The surface this nanobody covers is made of helices, neighbouring strands and a few loop residues, with both hydrophobic and charged side chains on offer. It belongs to an aspartyl/asparaginyl/proline hydroxylase domain-containing protein from Pseudomonadota.

Target sequence: MGSLAEAAVPLMDEIIKKHYEPGGTIIRAMAAKLFAGERITPHTDKHPSFHIAHRIHIPITTNDLVRFTIGGRPFHLEVGKVYEVNNQNTHSVMNRGKEDRITFIFDYMPPDIRDKAKSV

Starting nanobody: QVQLVESGGGLAQAGGSLRLSCAASGRPLSTYLVAWFRQPPGKEREFVAAGLLILGFTYYADSVKGRFTISRDNAKNTVYLQMNSLKPEDTAVYYCAAKRLSFAGEGDDYDYWGQGTQVTVSS

The two are predicted to dock like this:
Amino acid sequence: MGSLAEAAVPLMDEIIKKHYEPGGTIIRAMAAKLFAGERITPHTDKHPSFHIAHRIHIPITTNDLVRFTIGGRPFHLEVGKVYEVNNQNTHSVMNRGKEDRITFIFDYMPPDIRDKAKSV
Amino acid sequence: QVQLVESGGGLAQAGGSLRLSCAASGRPLSTYLVAWFRQPPGKEREFVAAGLLILGFTYYADSVKGRFTISRDNAKNTVYLQMNSLKPEDTAVYYCAAKRLSFAGEGDDYDYWGQGTQVTVSS
């Protein structure tokens, strides 16, 4: 995990504690930058972990001309909010603004519920 | 159980500088979104700047970009707003506010607010 991700551990733990079953694993954490004028073309994420983990976005910087599209529907993601994004849907991002867009992203895999709840 | 107290306001000349402090007690601010708002005379309160300090990122209103800088001192549990190149339009009561991050669709309100500190910029 990079130095930004290491610094973010207390924040990620706080979000997990409030919104998910604790005791799981953070399997990815990174800052993603989309330069002014750049785009990420429509796609789905293909790594197998995306089927079993929550992907969480924390917008860090943005501008009025950043457009996030999920399943063909546009969204504007706000700084100060936390979003769970379904990577199984086609998604894209366009930054038509003059400032770079930075989002902190982490993937959280909750513990196996069957291990905690019942005899196996 | 966070209390916020602003200080550092006062009178400045146009082109001058002031540094506001937001001292917190109760809990560390490191994982909070900390923001500065201001209320000019006769106007509604408006956003000035915010920081998600654990990640070192900041966000500014267009009217203050390049002039104001948010920073922190974790040992003192204090957030600062450095205000440079002050203009008469910056005259306002400045408020510090803090909230935990929330998922979209949850409440948007800041959880904690200070009492405010007056900034007056004369021409």
């Amino acid at each position: 995990m990079g130095s930004l991700a290491e610094a973010a551990v207390p924040l990620m733990d706080e979000i997990i504690k409030k919104h998910y079953e604790p005791g799981g694993t953070i399997i990815r954490a990174m800052a993603a930058k989309l330069f002014a004028g750049e785009r990420i073309t429509p796609h789905t994420d293909k790594h197998p972990s995306f089927h079993i983990a929550h992907r969480i976005h924390i917008p860090i910087t943005t501008n009025d001309l950043v457009r996030f599209t999920i399943g063909g529907r546009p969204f504007h993601l706000e700084v100060g909010k936390v979003y769970e994004v379904n990577n199984q849907n086609t998604h894209s991002v366009m930054n038509r603004g003059k400032e770079d867009r930075i989002t902190f992203i982490f993937d959280y895999m909750p513990p196996d519920i069957r291990d905690k709840a019942k005899s196996v | 159980q966070v209390q916020l107290v602003e200080s550092g306001g006062g009178l400045a000349q146009a082109g001058g500088s002031l540094r506001l402090s937001c001292a917190a007690s109760g809990r560390p601010l490191s994982t909070y979104l900390v923001a500065w708002f201001r209320q000019p005379p006769g106007k509604e309160r408006e956003f000035v700047a915010a920081g998600l300090l654990i990640l070192g990122f900041t966000y500014y209103a267009d009217s203050v970009k390049g002039r104001f800088t948010i920073s922190r001192d974790n040992a003192k549990n204090t957030v600062y707003l450095q205000m440079n190149s002050l203009k008469p339009e910056d005259t306002a009561v400045y408020y510090c506010a803090a909230k935990r991050l929330s998922f979209a669709g949850e409440g948007d309100d800041y959880d904690y607010w200070g009492q405010g500190t007056q900034v007056t910029v004369s021409s």

All structures and binding effects here are computed, and none has been measured. Residues are numbered sequentially along each chain, with no antibody scheme. Each round makes an edit to the parent sequence, meaning the best design so far.

## Round 1: F57H

The prediction places F57H, in CDR2, below the parent sequence. The phenylalanine rests against the target's I60 and I102, whereas the histidine variant cannot be placed with confidence. A smaller, more polar ring is probably a poor partner for two isoleucines, and F57 stays.

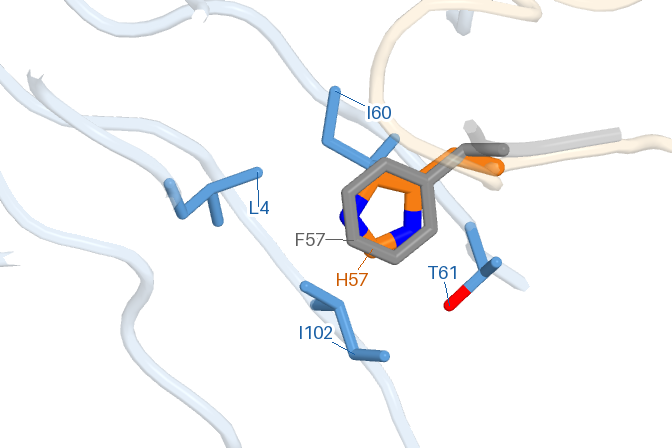
F57H laid onto the parent's pose, with the old side chain in gray, the new one in orange and target residues L4, I60, T61 and I102 in blue. In every panel, a dashed line is a polar contact in that particular model; some don't hold up in repeat predictions, and the text doesn't count them.

## Round 2: L101P

The expected effect of L101P on affinity is detrimental. This CDR3 leucine touches both the target's helical L11 and its I58, G80 and V82. The variant has no reliable pose, but proline would shorten that reach and might distort the adjoining backbone, where binder S102 and A104 hydrogen-bond to the main chain of target V82.

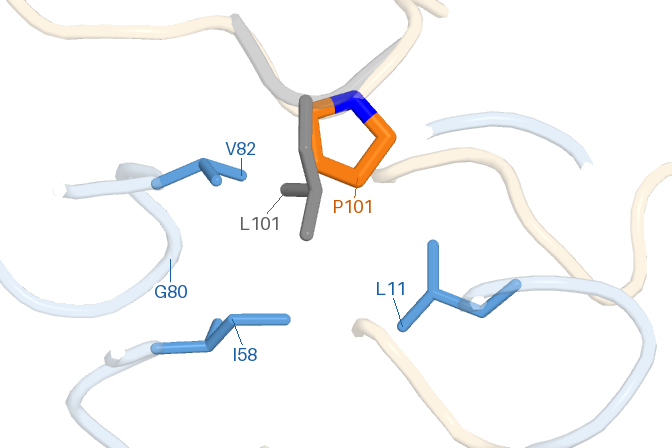
L101P beside target residues L11, I58, G80 and V82.

## Round 3: L55P

L55P, applied to CDR2, yields a looser predicted binder. The leucine lies among the target's L4, A8, L11, I60 and F104, an entirely hydrophobic group. Where the proline would sit is uncertain, though it likely fills this space less well and restricts the loop too. The edit is dropped.

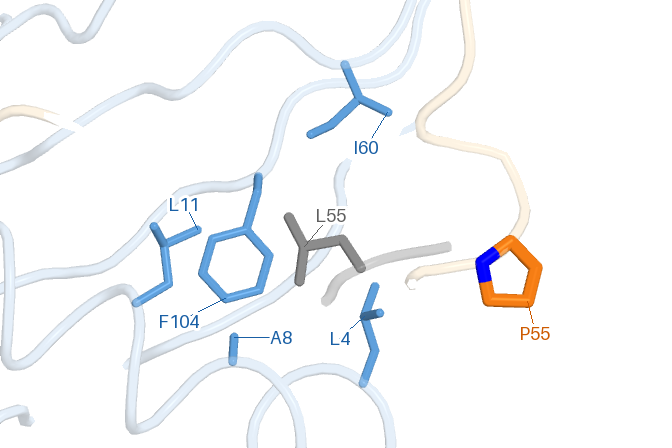
L55P laid onto the parent's pose, among target residues L4, A8, L11, I60 and F104.

## Round 4: R100Y

R100Y, in CDR3, ranks below the parent sequence in predicted binding. Arginine lies against the target's E14 and forms a salt bridge with it. No dependable pose emerges with tyrosine, which is bulky but neutral, so the loss of a positive partner for the glutamate is a plausible cause.

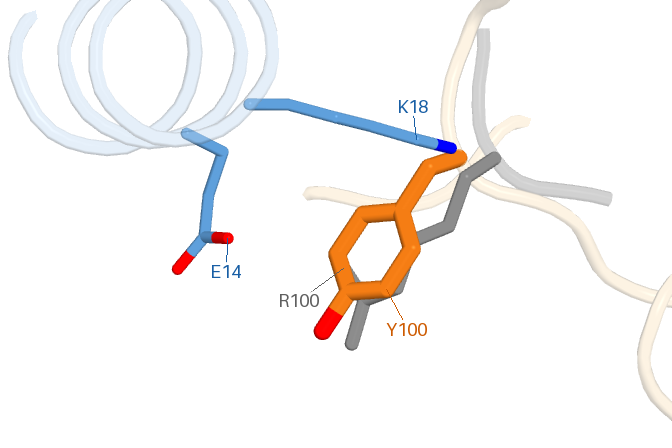
R100Y with target residues E14 and K18.

## Round 5: G107P

The computed effect of G107P on affinity is beneficial, and the edit joins the parent sequence. This CDR3 glycine only grazes the target's K81, and proline makes no lasting contact at all.

The changes lie elsewhere. Binder I54 picks up target A8, binder L55 trades target L4 and A8 for I58, and the salt bridge from framework K65 to target E99 disappears. Proline may stiffen CDR3 in a useful shape, but these mixed gains and losses do not establish the reason.

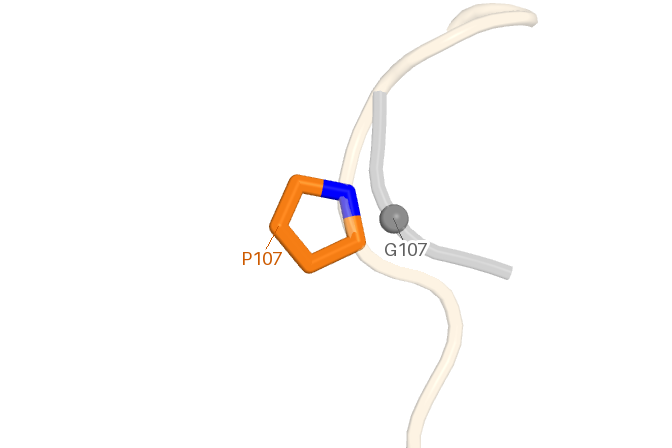
G107P, with no target residue close enough to be drawn.

## Round 6: L101K

L101K, applied to the new parent sequence, yields a far looser binder in the prediction. Leucine still contacts the target's L11, I58, G80 and V82, while the lysine variant finds no convincing pose. Lysine has the length, but it would bring a charge into largely nonpolar surroundings. Together with the proline result, this suggests that both shape and hydrophobicity matter here.

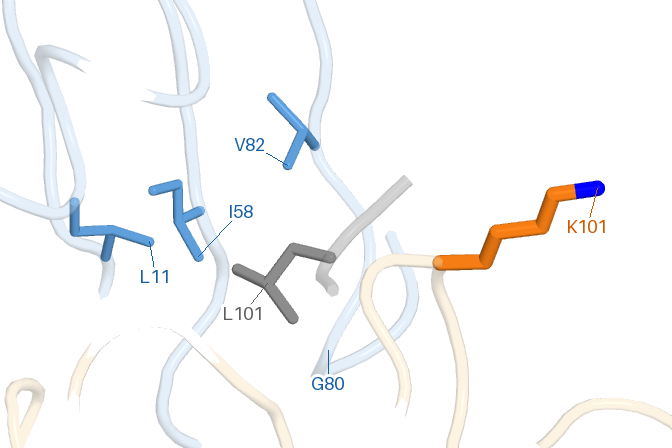
L101K laid onto the parent's pose, beside target residues L11, I58, G80 and V82.

## Round 7: T31L

Modelling puts T31L, in CDR1, behind the parent sequence. Threonine sits against the target's P10, L11 and E14 and also hydrogen-bonds to E14. The variant's contacts are uncertain, but leucine has no hydroxyl to offer the glutamate, and its extra bulk may crowd the helix. T31 is retained.

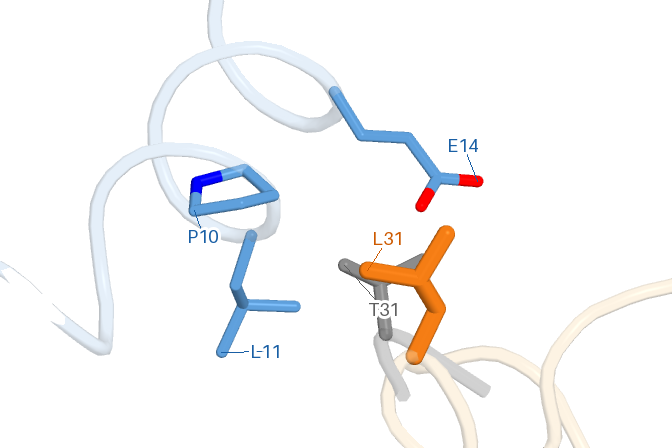
T31L with target residues P10, L11 and E14.

## Round 8: L52I

No real effect on affinity is expected from L52I. This CDR2 leucine now only brushes the target's L11, and isoleucine makes similarly glancing contact with L11, I58 and I60. Meanwhile binder L55 loses its packing against target I58. Moving the side chain's branch point seems just to redistribute contacts, and the edit is not kept.

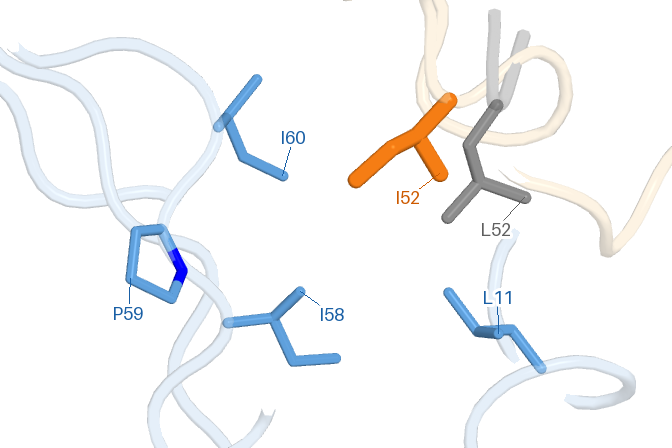
L52I near target residues L11, I58, P59 and I60.

## Round 9: G56E

Putting G56E into CDR2 gives weaker predicted binding. Glycine lies just within reach of the target's I60, and the glutamate variant has no trustworthy pose. The loop may need glycine's backbone freedom between L55 and F57, or a carboxylate may be unwelcome near the isoleucine. The contacts cannot distinguish these explanations.

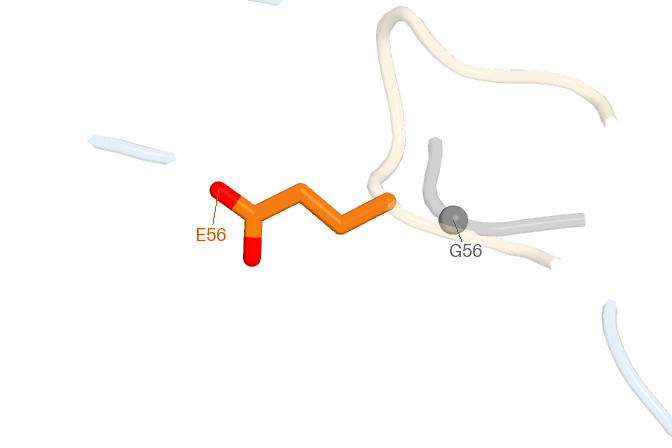
G56E, with no target residue near enough to appear.

## Round 10: L52Q

The prediction places L52Q above the parent sequence, and the edit is carried forward. Glutamine, like leucine before it, makes only marginal contact with the target's L11. Nearby, however, binder F57 gains packing against target G80, and binder Y59 against target V79. Since isoleucine brings no benefit here, the glutamine plausibly acts indirectly, by changing how CDR2 settles onto that target loop.

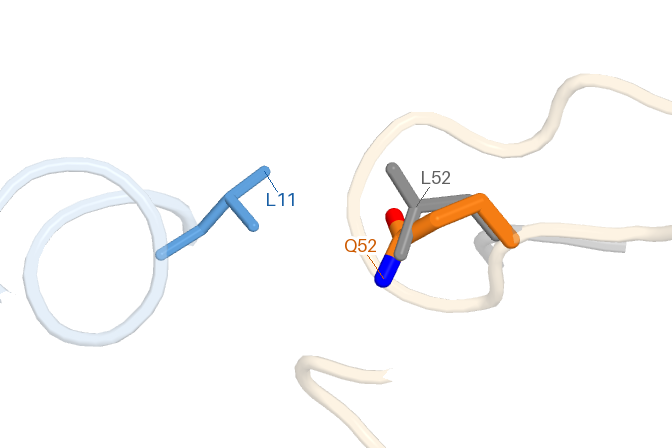
L52Q beside target residue L11.

## Round 11: P28T

The modelled effect of P28T on affinity is favorable, so it too enters the parent sequence. Neither proline nor threonine at this CDR1 position keeps a steady contact with the target, which leaves the gain unexplained. Releasing proline's backbone constraint might help the loop, but that is conjecture.

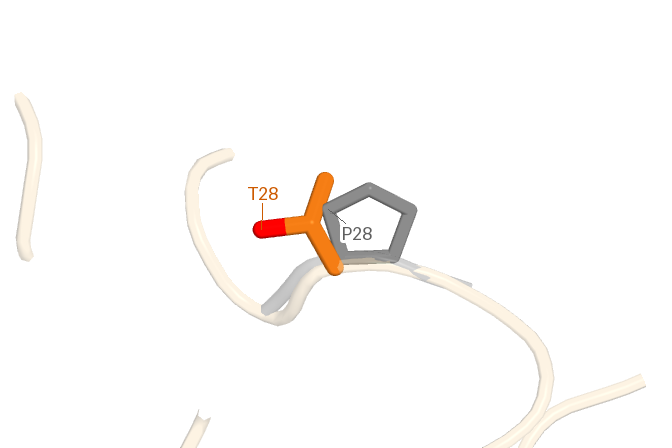
P28T, with no target residue within drawing range.

## Round 12: R100N

R100N yields a nanobody predicted to bind far more loosely. Arginine still provides packing and a salt bridge at the target's E14, and the asparagine variant cannot be positioned reliably. Asparagine is both short and neutral, so it probably gives up reach as well as electrostatic attraction.

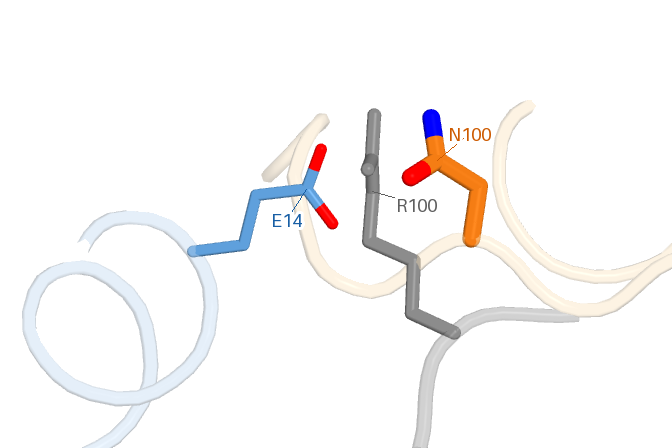
R100N laid onto the parent's pose, with target residue E14.

## Round 13: F103H

F103H, in CDR3, falls far below the parent sequence in computed binding. The phenyl ring nestles between the target's I15, H19 and Y20 and its strand residues V82, Y83 and E84. The histidine variant gives no clear pose. A flat ring alone is apparently insufficient, and the site seems to need phenylalanine's larger, nonpolar surface.

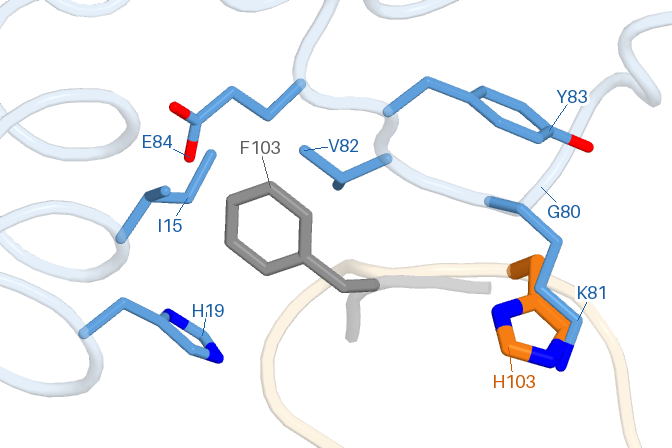
F103H laid onto the parent's pose, among target residues I15, H19, G80, K81, V82, Y83 and E84.

## Round 14: Y32F

Y32F is expected to leave affinity about where it is. Neither ring at this CDR1 position engages the target consistently, so the tyrosine hydroxyl presumably contributes little to the interface. The parent sequence keeps Y32.

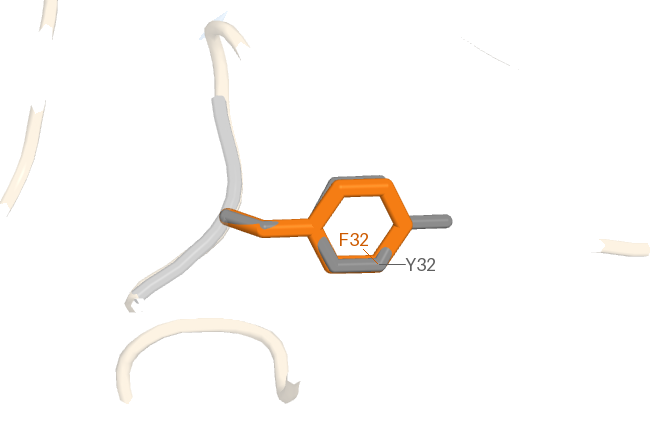
Y32F, with no target residue close enough to show.

## Round 15: R100K

R100K yields a binder predicted to be roughly equivalent to the parent sequence, so arginine stays. Lysine still lies against the target's E14, although the salt bridge is no longer seen. Set beside tyrosine and asparagine, this suggests that a long, positively charged side chain matters more than arginine's particular bonding geometry.

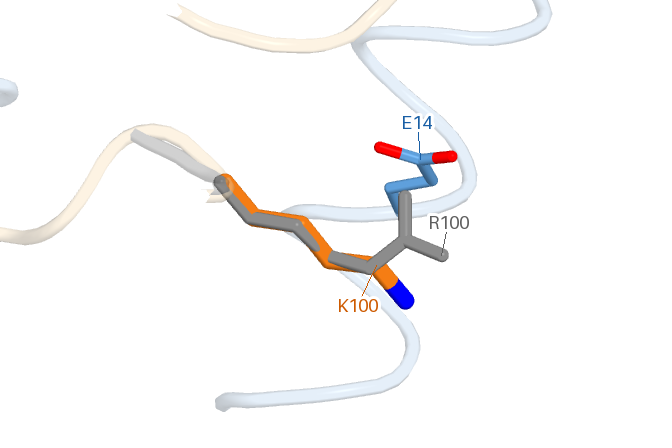
R100K beside target residue E14.

## The resulting design

The best design carries P28T/L52Q/G107P. It is predicted to bind far better than the starting nanobody, and its interface is modelled with moderate confidence.

Final sequence: QVQLVESGGGLAQAGGSLRLSCAASGRTLSTYLVAWFRQPPGKEREFVAAGQLILGFTYYADSVKGRFTISRDNAKNTVYLQMNSLKPEDTAVYYCAAKRLSFAGEPDDYDYWGQGTQVTVSS

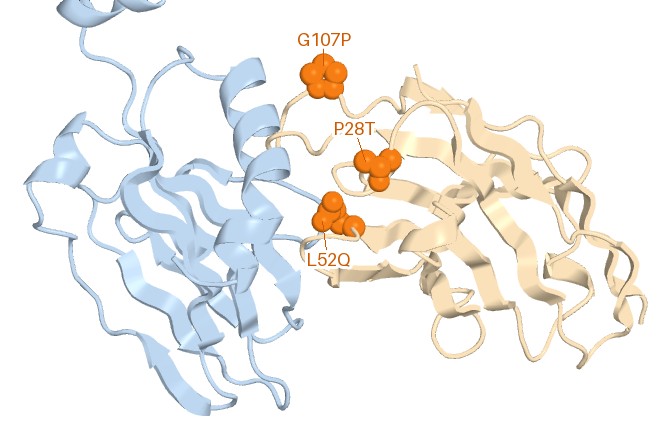
The whole final complex, with the target in pale blue, the binder in pale orange and the side chains changed by P28T/L52Q/G107P as orange spheres.

## What this target wants

The predictions favor a hydrophobic centre spanning the target's helices and strands. Binder L55 and L101 share target L11, with L55 also reaching I58, I60 and F104, and L101 reaching V82. Binder F57 covers target I60, V79 and G80, while binder F103 fills the site around I15, H19, Y20 and Y83. Leucine at 55 and 101 and phenylalanine at 57 and 103 are preferred to every replacement tried.

Around that centre, the favored partners for target E14 are a small hydrogen-bonding residue at binder position 31 and a long cation, arginine or lysine, at 100. The model also pairs the backbone of binder S102 and A104 with target V82, binder E106 with target H19, and binder D108 with target K81. Those contacts, like the packing by binder I54 and Y59, are not tested by any edit.

All the predicted gains come from positions with little or no direct contact, so the favored approach is to preserve the contacting side chains and vary the loop residues around them, with some caution over G56, where glutamate is disfavored. The predictions also argue against proline at 55 or 101, histidine at 57, leucine at 31 and tyrosine at 100, and most strongly against a charged lysine at 101, a polar histidine at 103 or a short, neutral asparagine at 100.